# Mutating a nanobody against SecB

The target was the protein-export chaperone SecB from Dysosmobacter.

Target sequence: MNMENNCILKLNHLLFDEITFNRVNFKSKNDLQVEFGFAFNKRENGEFVSSIRIIGTKKDEYNFVVRASGYFQISEAVEDSDILIQQNAIAIVFPYIRSQISLLTAQPEVDPVILPPMNIAQMVKESIENQHKTESSTTN

Starting nanobody, numbered sequentially along the chain: QVQLVESGGGLVRTGGSLRLSCAASGSDLSSSYWKWYRQAPGLQREWIATIWPNGYTNYASSVEGRFTGSRENEETVYLYLNNLEPEDTAVYYCEVIVVRTFEDYWGQGTQVTVSS

A model of the two together, with the target as the first chain:
């Protein structure tokens, strides 16, 4: 039995919407604090945009922001829930974010940052649940 | 839901000073960062400052040395406008970027007018 390896999501474009690194002082011993945000914007005909924004702050040393958006097409009618589609889309975009942060911190007098493996599915799930709490999505 | 209110604008003479404030309410803003923009009549909105969670502030070259941004707390930021010139006349807007929820909020702006 041969099952094709179907990617129901086609990534048409990946854009970095923002890349900012600001050095404020010499190397410090403070920990890097990192926070992520995710966004999902449906469009027409199976198109949607999934975005990741990450802010990194190392007190008394530097801060950075990276924002990336993946433009996706769903190729078939899909019975999976929207959360599974969103989780998969973010999992496709996330490596680009990880790579960009590694590049931003591959410089003199900065300890390189390589983001560890993360539970993307859980992070996306929590993001969706918070969206329901913070805004009415109902429009008629 | 976050509500933003800018205040502190007004009419001031060339060389004068103003303090703008931007206050937010409604959400946990501990990881947020803030931007100040301005828009003069007939021109595109111009970024002028970013205030980071660690308190550091970046400035556009057009205002560096004259404007100072600061973060009072998680819900309030200031922009100090010094040595104002007629070219600084604009509506000044703040934006808060809430990273965790991926939500960006804008205020309605506050007018600054600099007279000769």

All structures and effects reported here were computed, not measured.

## Round 1: Y33H

In a word, the prediction for Y33H was worse, and by a wide margin. The nanobody's Y33, in CDR1, had hydrogen-bonded to target E18 and rested against I55 and V65. With histidine, no reliable binding pose emerged. The smaller, more polar ring probably covered those two hydrophobic strand residues poorly, and the starting design remained the incumbent.

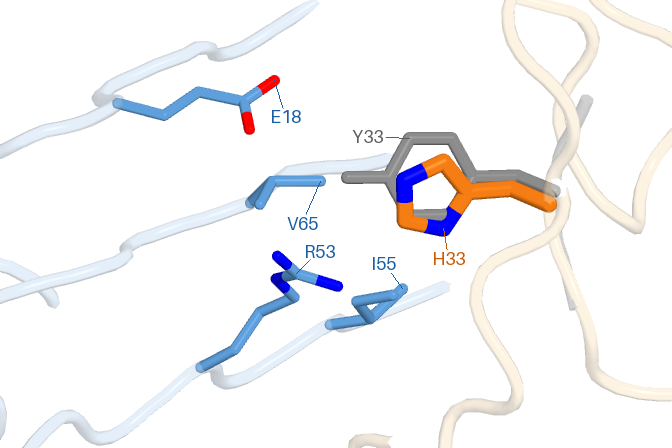
Y33H near target E18, R53, I55 and V65, with the old side chain gray, the new one orange and target residues blue. Each close-up shows one of several predicted models, with close polar atoms joined by dashes; the discussion ignores those that don't recur across predictions.

## Round 2: V99R

V99R sharply weakened predicted affinity. In CDR3, V99 had nestled against target F36, R53 and I55 while forming a backbone-to-backbone hydrogen bond with G37. The variant could not be placed with confidence and was dropped. Valine is compact and favors an extended backbone, whereas arginine would presumably have crowded the site and brought a positive charge up against R53.

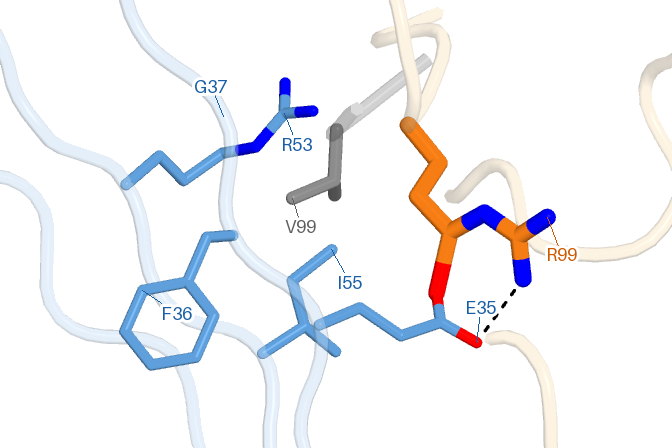
V99R with target E35, F36, G37, R53 and I55.

## Round 3: S31L

When S31L was introduced, the verdict for modelled binding was improvement. The CDR1 serine had both touched and hydrogen-bonded to target E35. Leucine gave up the bond but kept the contact. Covering the nonpolar stem of the glutamate may have been worth more than a polar interaction that water could replace. This variant became the incumbent.

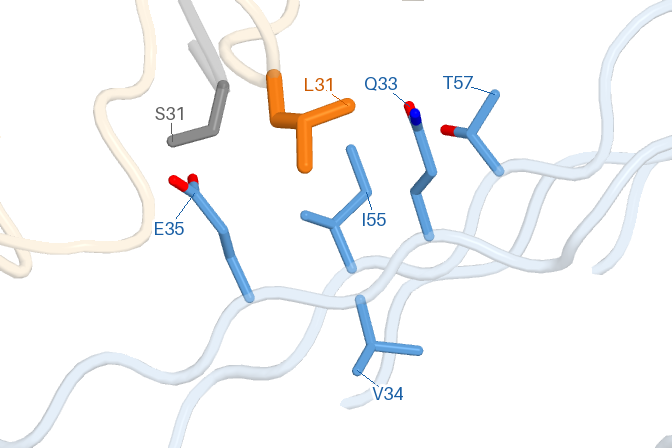
S31L with target Q33, V34, E35, I55 and T57.

## Round 4: N54Y

Variant N54Y showed a gain in predicted affinity. In the incumbent, N54 of CDR2 had formed a hydrogen bond with target N63. Tyrosine instead lay against T57 and the loop residue K59. An aromatic face suits a threonine methyl group and the hydrocarbon portion of a lysine, which plausibly repaid the lost bond. Y54 was carried forward alongside L31.

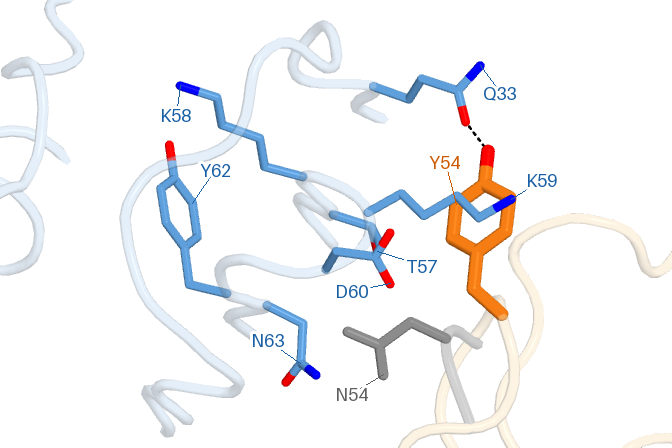
N54Y with target Q33, T57, K59, N63 and neighboring residues.

## Round 5: Y54D

The computed result for Y54D came down to two words: much worse. The tyrosine's contacts with target T57 and K59 gave way to an uncertain pose. Aspartate might have been expected to attract K59, but it offers little surface for packing and is costly to strip of water, which may explain the result. Y54 stayed.

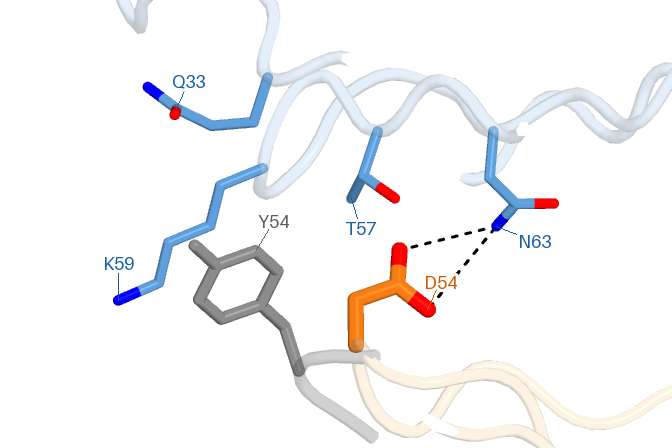
Y54D with target Q33, T57, K59 and N63.

## Round 6: Y33F and R100Y

Together, Y33F and R100Y greatly reduced predicted affinity, and neither was kept. By this stage the nanobody's Y33 lay against target I55 and V65 without its bond to E18, while R100 in CDR3 touched E35 and formed a salt bridge with it. The double variant had no dependable pose. It lacked both a hydroxyl and a positive charge, so the loss could not be assigned to either mutation.

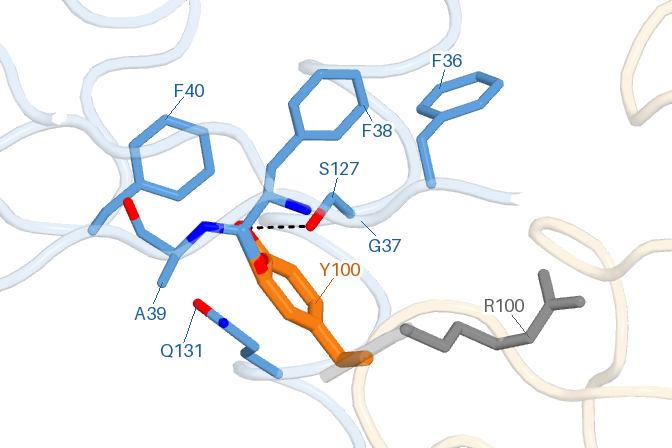
R100Y with target F36, G37, F38, A39, F40, S127 and Q131.

## Round 7: R100H

With R100H alone, the verdict for modelled binding was severe impairment. The arginine had paired with target E35, but no convincing complex formed with histidine. Being shorter and mostly neutral at physiological pH, histidine probably lacked the reach and charge to complement the glutamate. The incumbent kept R100.

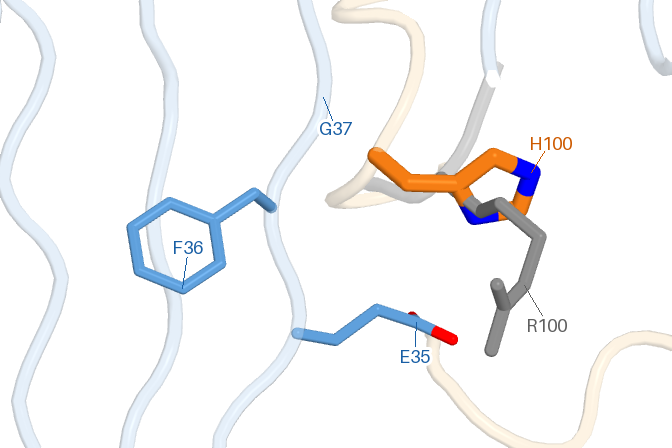
R100H laid onto the earlier design's pose, with target E35, F36 and G37.

## Round 8: Y56G

Variant Y56G showed essentially no change in predicted affinity. The CDR2 tyrosine had leaned on target N22 and V24. Glycine only grazed V24, while the nanobody's W52 gained a hydrogen bond to N22. Either the ring had contributed little or the new bond offset its removal. With nothing gained overall, the incumbent stood.

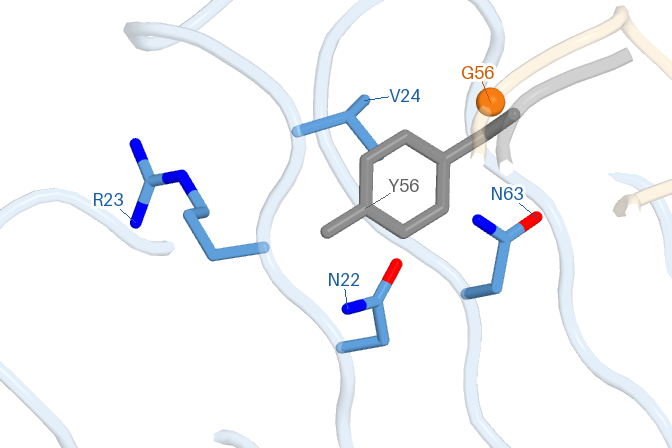
Y56G with target N22, R23, V24 and N63.

## Round 9: Y56K

For Y56K, the prediction in a word was worse. Lysine retained the tyrosine's contact with target V24 but lost the one with N22. Since glycine had been tolerated, the missing ring was an unlikely explanation by itself. The lysine may have imposed its own cost by placing an unpaired charge beside a hydrophobic residue. It was not adopted.

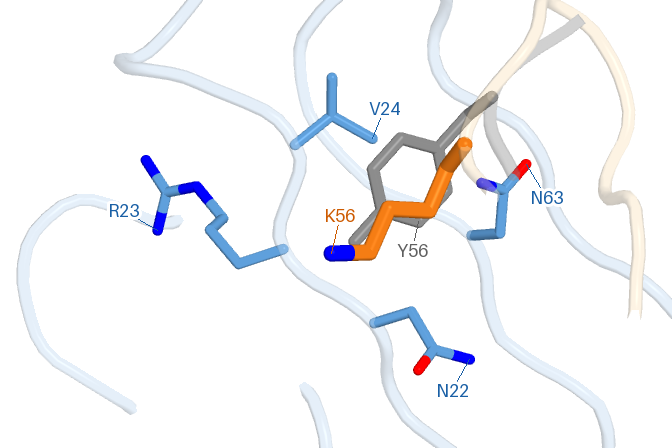
Y56K with target N22, R23, V24 and N63.

## Round 10: Y56L and R100E

The pairing of Y56L and R100E strongly weakened computed affinity and was set aside. The nanobody's Y56 had contacted target N22 and V24, and R100 had bridged to E35, but the variant found no trustworthy pose. Charge reversal beside E35 was the likelier culprit, given the sensitivity of position 100 to histidine, although neither mutation was tested alone.

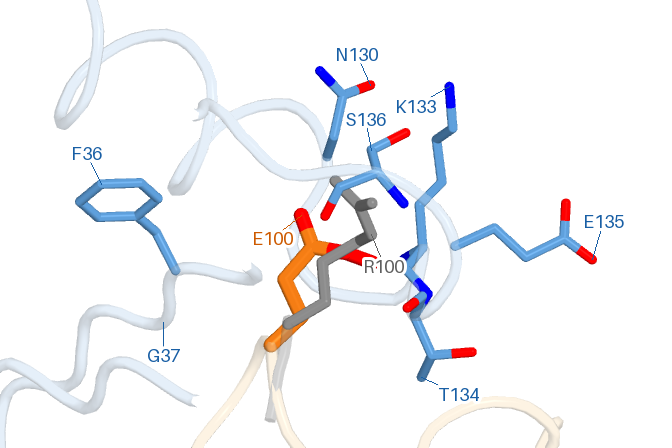
R100E with target F36, G37, N130, K133 and T134, among others.

## Round 11: V98E and F102D

Introducing V98E and F102D, both in CDR3, brought a large impairment in predicted binding. V98 had only brushed target R53, and glutamate made no lasting contact. F102 had covered a broad strand surface comprising target G37, F38, A39, S51, I52, R53 and R67. Aspartate reached only A39 and the two arginines, forming salt bridges with both.

Elsewhere, the nanobody's Y33 gained a hydrogen bond to target R53, and its K35 a salt bridge with E18. However, Y54, V99 and R100 lost their packing against target K59, F36 and E35, respectively. The new polar pairs apparently could not make up for the lost packing, though the two mutations' shares were unknown. Both were discarded.

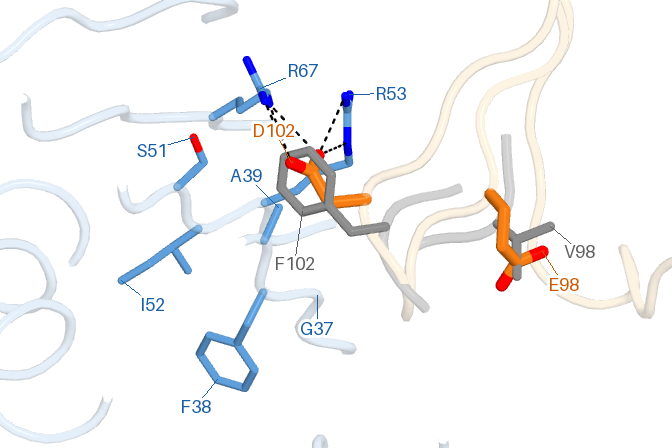
F102D and V98E with target G37, F38, A39, S51, I52, R53 and R67.

## Round 12: R100K

Variant R100K left predicted affinity about where it was. Lysine still lay against target E35, though without the arginine's salt bridge. Set beside the histidine result, this suggested that a long, positively charged side chain mattered more than one exact pairing. The incumbent retained arginine.

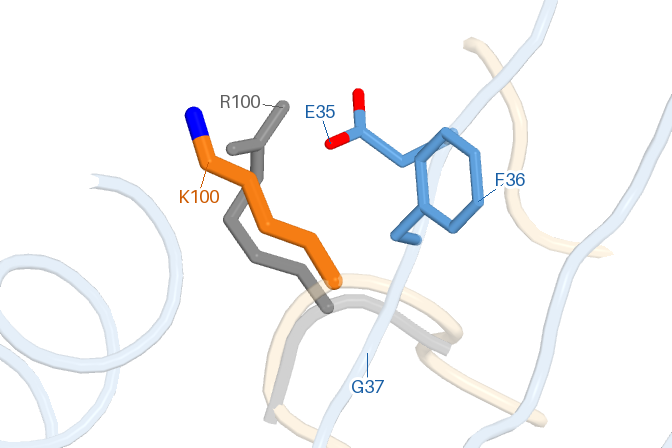
R100K with target E35, F36 and G37.

## Round 13: Y54R and R100L

Summed up briefly, the prediction for Y54R with R100L was far worse. The nanobody's Y54 had packed against target T57 and K59, and R100 had paired with E35. The variant's pose was unresolved. Arginine at 54 could have been repelled by K59, and leucine at 100 offered E35 no countercharge, so either or both might have been responsible. Neither was carried forward.

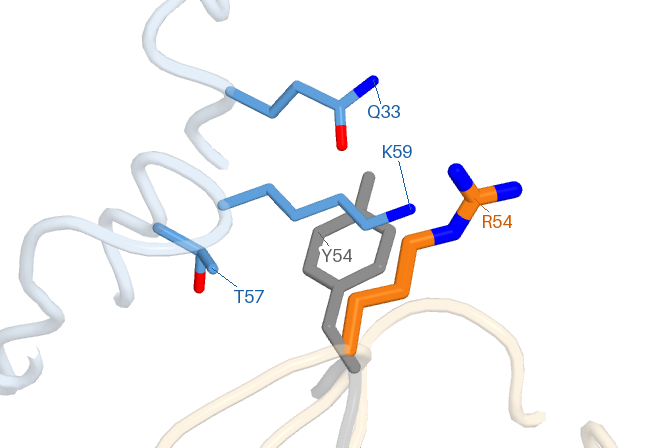
Y54R laid onto the earlier design's pose, with target Q33, T57 and K59.

## Round 14: T101L and F102Y

T101L and F102Y together improved predicted affinity, giving a new incumbent. In CDR3, T101 had made glancing contact with Q131 on a target helix, and leucine lightly touched both Q131 and T134. Y102 covered the same target surface as phenylalanine, from G37 through R67. These small differences did not clearly explain the gain, and neither mutation could be credited alone.

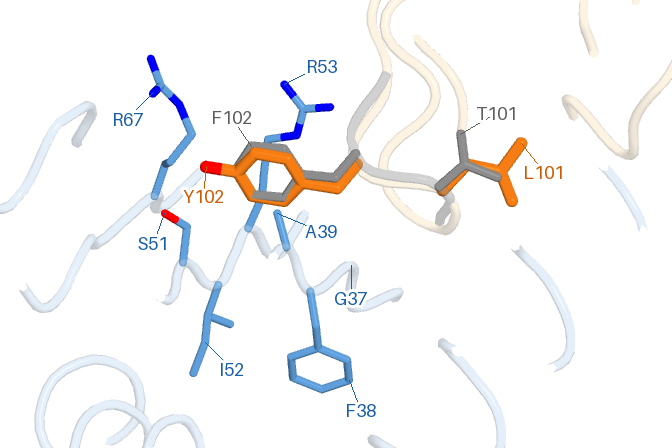
F102Y and T101L with target G37, F38, A39, S51, I52, R53 and R67.

## Round 15: P53F and Y102R

Once P53F and Y102R were introduced, the verdict for modelled binding was heavy impairment. P53 in CDR2 had sat against target I55 and T57, while Y102 had occupied the patch that includes R53 and R67. No credible pose remained. Phenylalanine may have disturbed a turn shaped by proline, and arginine may have been repelled by the target's arginines, but the effects were inseparable. The incumbent was unchanged.

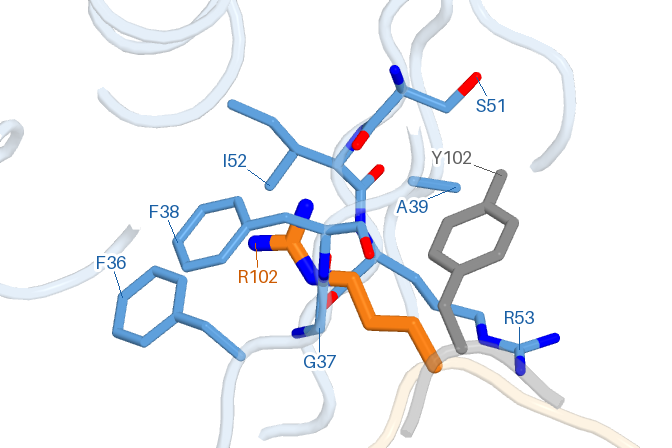
Y102R laid onto the earlier design's pose, with target F36, G37, F38, A39, S51, I52 and R53.

## Round 16: Y102L

Variant Y102L showed a large loss in predicted affinity. Leucine still touched target G37, F38, A39 and R53 but no longer reached S51, I52 or R67. The nanobody's V99 also lost its backbone hydrogen bond to G37. Hydrophobicity alone therefore seemed insufficient: a broad, flat ring probably both filled the site and held CDR3 against the strand. Y102 was retained.

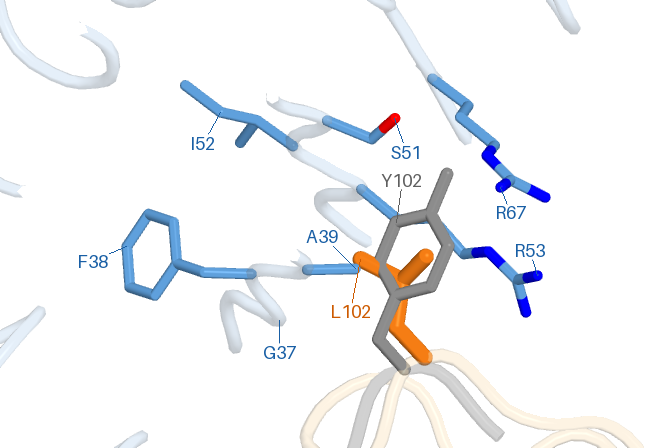
Y102L with target G37, F38, A39, S51, I52, R53 and R67.

## The final design

The best design was the incumbent from round 14, carrying S31L, N54Y, T101L and F102Y. Its predicted binding was far better than the starting nanobody's, and its interface was modelled with confidence. In that complex, L31 also contacted target Q33 and V34, and Y54 hydrogen-bonded to Q33.

Final sequence: QVQLVESGGGLVRTGGSLRLSCAASGSDLSLSYWKWYRQAPGLQREWIATIWPYGYTNYASSVEGRFTGSRENEETVYLYLNNLEPEDTAVYYCEVIVVRLYEDYWGQGTQVTVSS

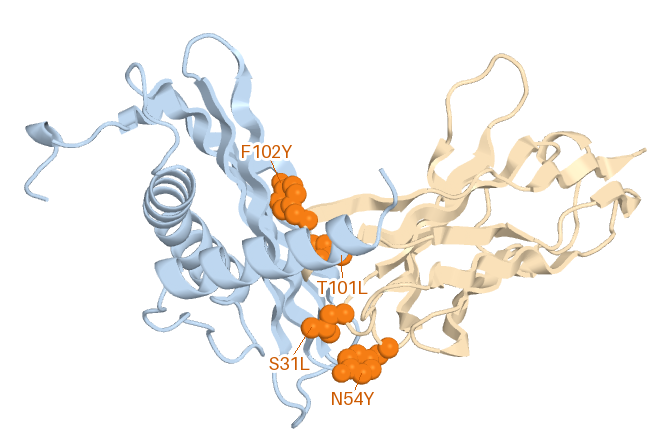
The whole final complex, with the target pale blue, the nanobody pale orange and the side chains that differ from the start as orange spheres.

## What SecB wants from a binder

The predictions favored close packing across the target's strands. In CDR3, this meant an aromatic ring at 102, a compact valine at 99 with its backbone bonded to target G37, and arginine or lysine at 100 beside target E35. In the other loops, they favored leucine at 31, tyrosine at 33 over target I55 and V65, and tyrosine at 54 against target T57 and K59.

The nanobody's W52 and P53 also packed against the target, and D104 formed a salt bridge with target R53, but none was tested alone. Leucine at 101 was favored only in company with Y102, and position 56 could do without its ring.

The predictions argued against histidine at 33 or 100, arginine at 99, aspartate at 54, lysine at 56 and leucine at 102. Above all, they discouraged trading a well-seated ring or hydrophobic side chain for a charge, even where the target offered an opposite charge nearby.